The starting design is a nanobody of 122 residues, modelled against a phosphatidylinositol kinase from the Terrabacteria group. The target sequence may represent just one domain of that protein.

Target sequence: MATYVRGQMVTDDNAAELIAALTYGDLKVTGRLVDASNATLFGEISVGEEVFNCIYKPVTGERPLWDFPDGTLANREFAAYLISEELGISCVPPTVLRDGPFGYGMVQLWIDIDEAIDLAELYRRDLLELRKIALFDAVINNTDRKIGHLLPISEEEIYGCDHGVTFHVDDKLRTVLWQWESEPLTASEKESLTALSLSLSGEVGERLTSLITADEIHALKLRVSRLINEGIFPSPSPDWPAVPWPPF

Starting nanobody sequence: QVQLQESGGGLVQPGGSLTLSCAASGYTSSIWSMGWFRQAPGKENEGVAAIVVKSGLTTYADSVKGRFTISRDNAKDTVYLRMNSLKPEDTAIYYCASSVKKYGYSRDYEYWGQGTQVTVSS

In silico complex, binder last:
């Protein structure tokens, strides 16, 4: 009897199992979500009798962007996942790169959100999970953190999604999450950034060489160093649109 | 798979009012948000107002706040843009657009109407 498993809570105990399932399981496309930017497909990953819902973004479905190299958005999604894990924030659902029915691409665990949560009220609140995402976005230089890219399971567990337009060498942070602008980083946040800085000179930096450009890795290292040295959250640029339009 | 039909454009004197309508048809259950964009001669396309169809959350361009109101009638799959206190700089082609639900909530406007002209002139 096949077990259908809708997206599930990710824990330290099951994360490696989920990554293995996403990587090696049998991927079947079950639907699509069409937008003007990229093809996004709904899928199922089967491992024995277990089934996991997923999102699949094939490289062949990517549309060119004027300020990013062609064919790199799936790699950037995976790079964002690596950074989220290295920071200890774990705000990106388990993500892998693999072959699938429409070619090589990004596969990410489906998160069942609590649709009763009012995102229009939630995103403005001073919640630890949103603060973590705001720090993560500053690190990866996210250019498109909309309200709709927040995936709340509860007020205490919120994921982010759609991290393809990230890691640009020029600072282009654009987000709805500015409630901590110019606030001091906590000691714990500085420790996490320091640990990331070290890993960027080691194993994580080596993994990134196949995902983003050398210049982008260098810019990432500088951005992390600046966050540590300044010790505060970024503030919006007066010369740059700091919030996506529409924000939702 | 979503079609958008605008109506309500026309010529109006400064200080006047118009209401634009955008009726959606096709696979409308996929719609996350609908919005109005405009393009004036010699200018780039700009967002004017948008609404999340399920929640009713709205946003406006600074240039139209307090003068324009976006609203919805989900039973008819229609959004409206009520434009009051119109100025000559509001003269533009107004386009309705919709974004579709993707992985929770959508982010890009994929479907566009044909546009309707609004001219504010004495």
């Amino acid at each position: 009897m096949a077990t259908y498993v809708r997206g599930q809570m990710v824990t330290d105990d099951n994360a490696a199992e989920l990554i293995a399932a996403l990587t090696y399981g049998d991927l079947k496309v079950t639907g699509r979500l069409v937008d003007a930017s990229n093809a996004t497909l709904f899928g199922e990953i089967s491992v024995g009798e277990e089934v996991f819902n997923c999102i699949y973004k094939p490289v062949t479905g990517e549309r060119p962007l004027w300020d990013f190299p062609d064919g790199t958005l799936a790699n950037r999604e995976f790079a964002a996942y690596l950074i989220s894990e290295e920071l200890g924030i774990s705000c990106v659902p388990p993500t892998v790169l693999r072959d699938g029915p429409f070619g090589y691409g990004m596969v990410q665990l489906w998160i069942d959100i609590d649709e009763a949560i009012d995102l229009a009220e939630l995103y403005r609140r001073d919640l630890l999970e949103l603060r973590k995402i705001a720090l993560f976005d500053a690190v990866i230089n996210n250019t498109d953190r909309k309200i709709g890219h927040l995936l709340p399971i509860s007020e205490e567990e919120i994921y982010g999604c759609d991290h393809g337009v990230t890691f640009h060498v020029d600072d282009k942070l654009r987000t709805v999450l500015w409630q901590w602008e110019s606030e001091p980083l906590t000691a714990s946040e500085k420790e996490s950034l320091t640990a990331l800085s070290l890993s960027l000179s080691g194993e994580v930096g080596e993994r990134l060489t196949s995902l983003i450009t050398a210049d982008e890795i260098h810019a990432l290292k500088l951005r992390v160093s600046r966050l540590i040295n300044e010790g505060i959250f970024p503030s919006p640029s007066p010369d740059w649109p700091a919030v996506p339009w529409p924000p939702f | 798979q979503v079609q958008l039909q605008e109506s309500g454009g026309g010529l109006v004197q400064p200080g006047g009012s118009l209401t634009l309508s955008c009726a959606a048809s096709g696979y409308t259950s996929s719609i996350w948000s609908m919005g109005w964009f405009r393009q004036a001669p010699g200018k780039e396309n700009e967002g004017v107002a948008a609404i999340v169809v399920k929640s009713g959350l709205t946003t406006y361009a600074d240039s139209v706040k307090g003068r324009f109101t976006i609203s919805r009638d989900n039973a008819k799959d229609t959004v409206y843009l009520r434009m009051n206190s119109l100025k000559p700089e509001d003269t533009a082609i107004y386009y309705c657009a919709s974004s579709v639900k993707k992985y929770g909530y959508s982010r890009d406007y994929e479907y566009w109407g044909q546009g309707t002209q609004v001219t504010v002139s004495s």

Positions are numbered sequentially along each chain, without an antibody numbering scheme. All the structures and outcomes here come from computation, and none from laboratory measurement.

The nanobody sits on two regions of the target. The first is the C-terminal tail, W245 to F248, which is surrounded by the binder's S33, F37, A50, V52, L57, T59 and Y109, while the binder's W32 hydrogen-bonds to the backbone of F248.

The second is a stretch of strands and loops covered by CDR3, the binder's third hypervariable loop. Here the binder's Y103 rests on target I55, W110 and L151, its Y105 lies against target I113, and its R107 forms a salt bridge with target D162. Each candidate adds one mutation to the best design so far and is compared with that design.

## Candidate 1: position 55

The mutation is S to M at position 55, in CDR2, where the serine makes no lasting contact with the target.

Predicted binding is much weaker, and the starting design stays. The variant cannot be placed on the target with confidence, so there are no reliable contacts to explain the loss.

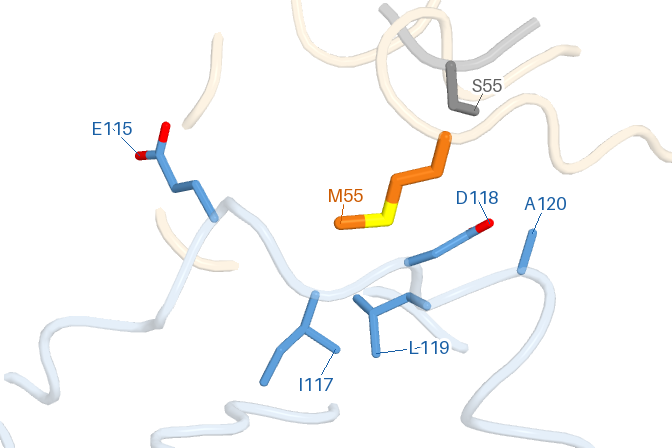
S to M at binder position 55 near target E115, I117, D118, L119 and A120, with the old side chain in gray, the new one in orange and target residues in blue. Throughout, dashed lines are the polar contacts of just the one model drawn; some don't hold up in repeat predictions, and the text doesn't count them.

## Candidate 2: position 57

This candidate changes L to Y at position 57. The leucine, also in CDR2, lies against target A120 and F248.

The mutation is predicted to destabilize the complex severely and is dropped. Again the model finds no trustworthy arrangement. A rigid ring with a polar hydroxyl may fit poorly in the leucine's nonpolar niche, though that is only an inference.

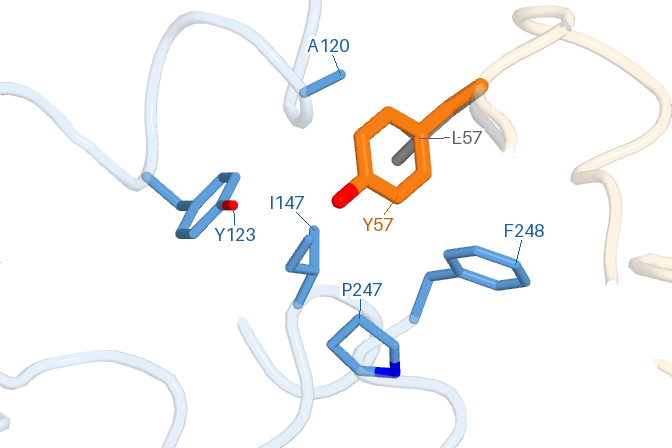
L to Y at binder position 57, with the variant laid onto the earlier pose near target A120, Y123, I147, P247 and F248.

## Candidate 3: position 57

Next comes L to I at position 57, replacing the same leucine beside target A120 and F248.

Predicted binding is far weaker, with the pose again uncertain, so leucine stays. Isoleucine matches leucine in size and is just as nonpolar, but it branches closer to the backbone. Together with the tyrosine result, this suggests that the position is sensitive to shape.

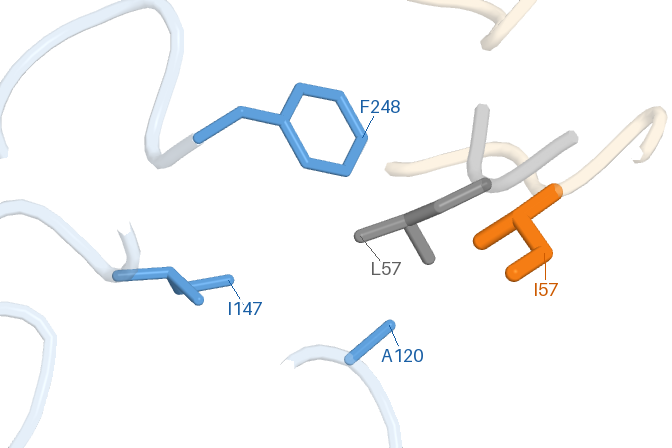
L to I at binder position 57, beside target A120, I147 and F248.

## Candidate 4: position 101

In CDR3, the mutation is K to D at position 101. The lysine only brushes target L33 and E115.

Predicted binding is essentially unchanged, and the mutation is not kept. The aspartate rests on target V34 and the pose shifts. The binder's Y103 now reaches target I113, its Y105 reaches target I55, and its G104 makes a backbone hydrogen bond to target H149. These new contacts bring no net benefit, and the tolerated charge reversal suggests that the lysine contributes little.

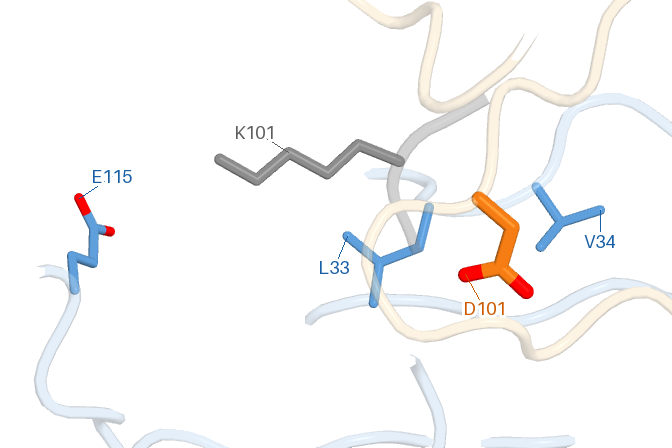
K to D at binder position 101, near target L33, V34 and E115.

## Candidate 5: position 52

Here the change is V to A at position 52, a CDR2 residue in contact with target F248.

The mutation is predicted to strengthen binding, and it is carried forward. Alanine still touches F248. Elsewhere, the binder's W32 gains contact with target G148, while its E110 loses contact with target V34. The smaller side chain may give the terminal phenylalanine more room while keeping its surroundings nonpolar.

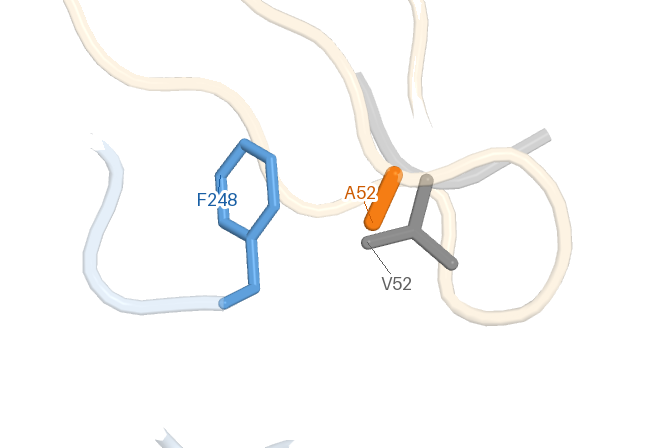
V to A at binder position 52, next to target F248.

## Candidate 6: position 107

This candidate makes the CDR3 mutation R to G at position 107. In the best design so far, the arginine only grazes target K146, and the salt bridge seen in the starting model is absent.

Predicted binding is stronger, so glycine joins A52. It too makes only marginal contact with K146, and the contacts do not explain the gain. Possibly it helps to remove a positive charge near a target lysine, or glycine lets the loop bend more comfortably.

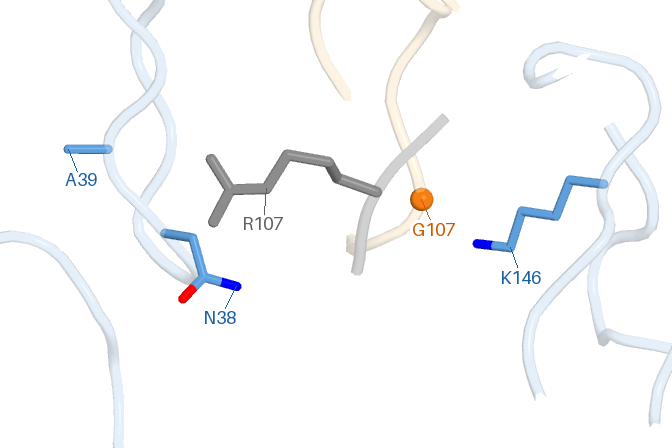
R to G at binder position 107, near target N38, A39 and K146.

## Candidate 7: position 55

The mutation S to M at position 55 returns, now on a binder carrying A52 and G107. The serine in this design lightly brushes target A120.

This time the mutation is predicted to stabilize the complex, and it is kept. Methionine settles against target L119, A120, I147 and F248, a nonpolar patch that its long, flexible side chain can plausibly cover better than serine.

Since the same mutation was strongly unfavorable in candidate 1, its benefit depends on the rest of the binder. The smaller residue at nearby position 52 may make room for it, but the designs also differ at 107, and neither influence is isolated.

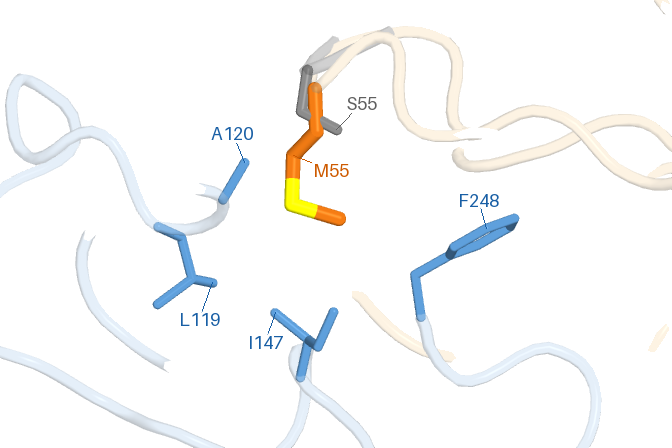
S to M at binder position 55, among target L119, A120, I147 and F248.

## Candidate 8: position 59

The change is T to I at position 59. This CDR2 threonine runs along the target's tail, touching W245, P246, P247 and F248.

Predicted binding is much weaker, and threonine stays. Isoleucine holds on to W245 and P247 but loses P246 and F248, and the pose shifts. The binder's A50 also loses target P246, and its D108 loses a salt bridge with target R63. The extra bulk, or the missing hydroxyl, probably upsets a close fit to the tail.

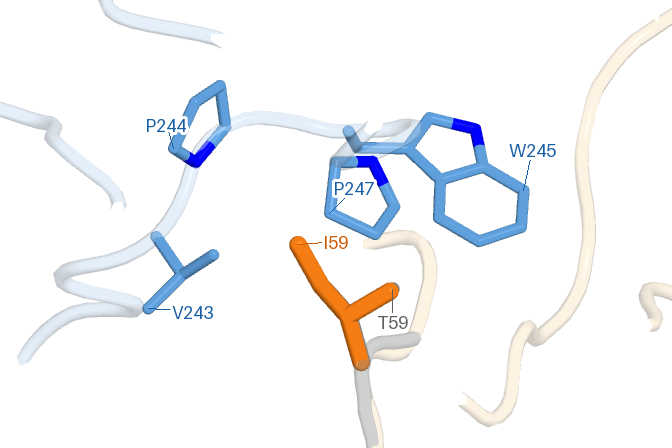
T to I at binder position 59, with the old binder laid onto the new pose beside target V243, P244, W245 and P247.

## Candidate 9: position 106

Back in CDR3, the mutation is S to V at position 106. The serine hydrogen-bonds to the backbone of target F248.

The change is predicted to strengthen binding and is carried forward. Valine gives up the hydrogen bond and lies against target G148, while the binder's K101 gains a salt bridge with target E115. Glycine leaves its backbone exposed, and a compact nonpolar side chain may cover it well enough to outweigh the lost bond.

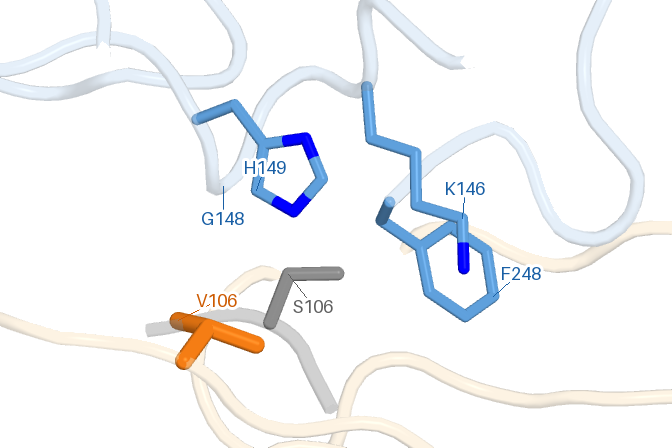
S to V at binder position 106, near target K146, G148, H149 and F248.

## Candidate 10: position 111

This candidate changes Y to V at position 111, where the tyrosine leans on target V34.

Predicted binding stays about level, and the mutation is set aside. Valine makes no persistent target contact, while the binder's E110 picks up contact with target R63. The tyrosine's contribution seems either minor or easily compensated.

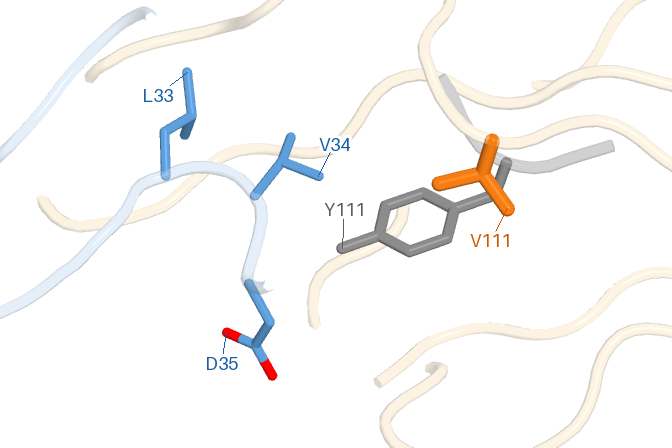
Y to V at binder position 111, near target L33, V34 and D35.

## Candidate 11: position 101

Now the mutation is K to S at position 101. In the best design so far, this lysine forms a salt bridge with target E115.

There is no appreciable change in predicted binding, so lysine remains. Serine only skims target L33, and the binder's W32 gains contact with target F248. As in candidate 4, the positive charge appears dispensable, perhaps because water competes for the charged groups.

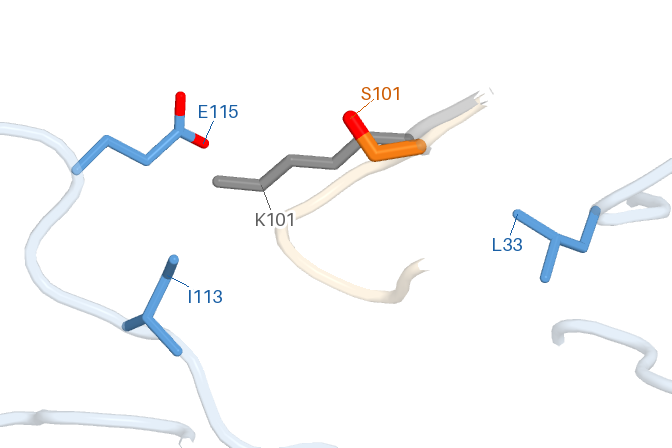
K to S at binder position 101, near target L33, I113 and E115.

## Candidate 12: position 105

The change is Y to N at position 105. By now this tyrosine sits among target F42, I55, W110, L151 and C161.

The mutation is predicted to weaken binding and is not kept. Asparagine makes only glancing contact with target T40, I55, K57 and D162. The binder's K102 also loses its hydrogen bond to the backbone of target R32 and its contact with F42, and the binder's Y111 leaves target V34. A short polar side chain probably cannot fill this hydrophobic pocket or steady the loop as the ring does.

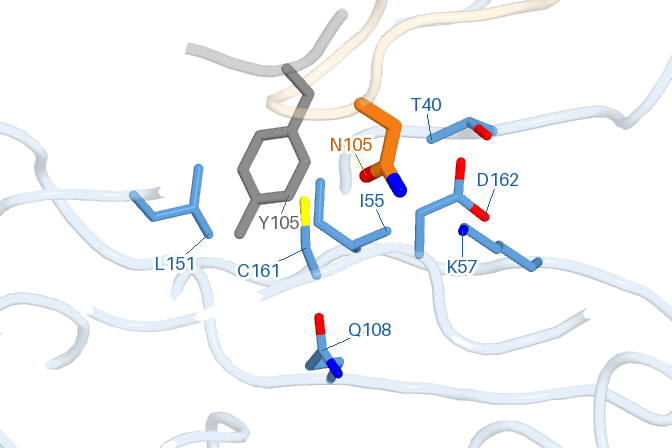
Y to N at binder position 105, among target T40, I55, K57, Q108, L151, C161 and D162.

## Candidate 13: position 104

Here the mutation is G to D at position 104. The glycine has only faint contact with target I113, E115 and L151.

Predicted binding holds roughly steady, and glycine stays. Aspartate rests on target I113 and hydrogen-bonds to its backbone, but also comes close to the negatively charged target residues D112 and E115. The new contacts and the repulsion may cancel.

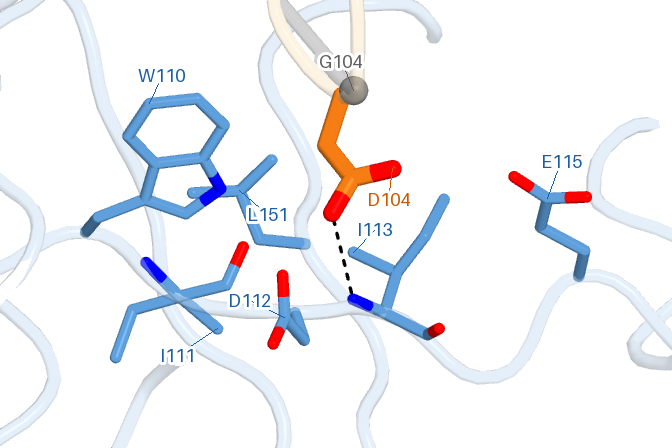
G to D at binder position 104, near target W110, I111, D112, I113, E115 and L151.

## Candidate 14: position 108

This candidate changes D to E at position 108. The aspartate forms a salt bridge with target R63 while sitting near the like charge of target D144.

The complex is predicted to be about as stable as before, and the mutation is not adopted. The longer glutamate pairs with target K146 instead, and lies near both D144 and D162 of the target. In this patch of mixed charges, it appears to trade one compromise for another.

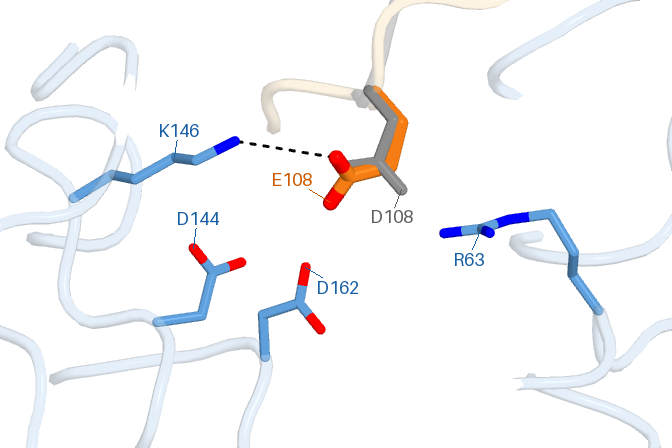
D to E at binder position 108, among target R63, D144, K146 and D162.

## Candidate 15: position 103

The mutation is Y to G at position 103. The tyrosine lies against target F42 and W110, and its backbone hydrogen-bonds to W110.

Predicted binding is about the same, so tyrosine stays. Glycine loses the side-chain contacts but preserves the backbone bond, while the binder's K102 loses its hydrogen bond to target R32. The backbone may matter more here than the ring, in contrast to position 105, where removing a tyrosine is costly.

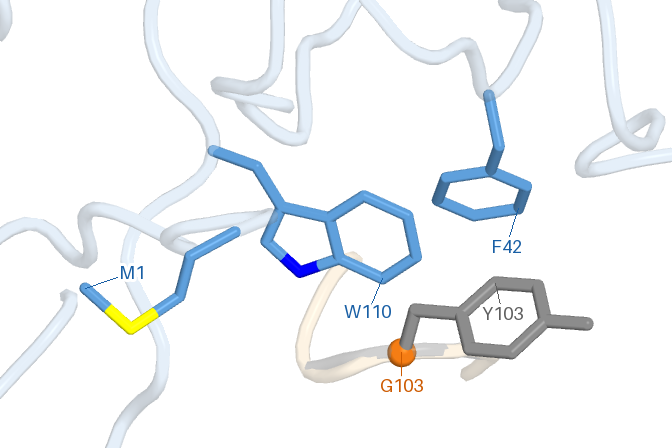
Y to G at binder position 103, near target M1, F42 and W110.

## What the target wants from a binder

The best design overall is candidate 9, which combines V to A at position 52, S to M at position 55, S to V at position 106 and R to G at position 107. Its predicted binding is much stronger than that of the starting design, and its interface is modelled with confidence.

Final nanobody sequence: QVQLQESGGGLVQPGGSLTLSCAASGYTSSIWSMGWFRQAPGKENEGVAAIAVKMGLTTYADSVKGRFTISRDNAKDTVYLRMNSLKPEDTAIYYCASSVKKYGYVGDYEYWGQGTQVTVSS

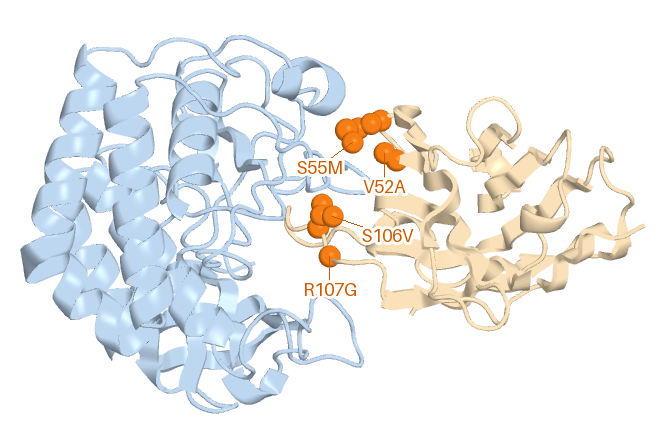
The whole final complex, with the target in pale blue, the binder in pale orange and the side chains that differ from the start as orange spheres.

The predictions favor a closely shaped, mostly nonpolar cradle for the target's tail, W245 to F248. On the binder, that means a small alanine at 52, leucine at 57 and threonine at 59. Methionine at 55 extends the cradle over target L119, A120 and I147, though it is favored only with A52 and G107 already present. The binder's W32, S33, F37, A50 and Y109 also contact the tail, but they remain untested.

In CDR3, the predictions favor tyrosine at 105 to fill the pocket formed by target F42, I55, W110, L151 and C161. They also favor a compact nonpolar valine at 106 over target G148, and glycine rather than arginine at 107. Binder positions 101, 103, 104, 108 and 111 tolerate the substitutions tried, and none of those that add, remove or swap a salt bridge improves predicted binding.

The changes to avoid are tyrosine or isoleucine at binder position 57, isoleucine at 59, and a small polar residue such as asparagine at 105. Around the tail especially, the predictions favor nonpolar contact only when the side chain's shape fits.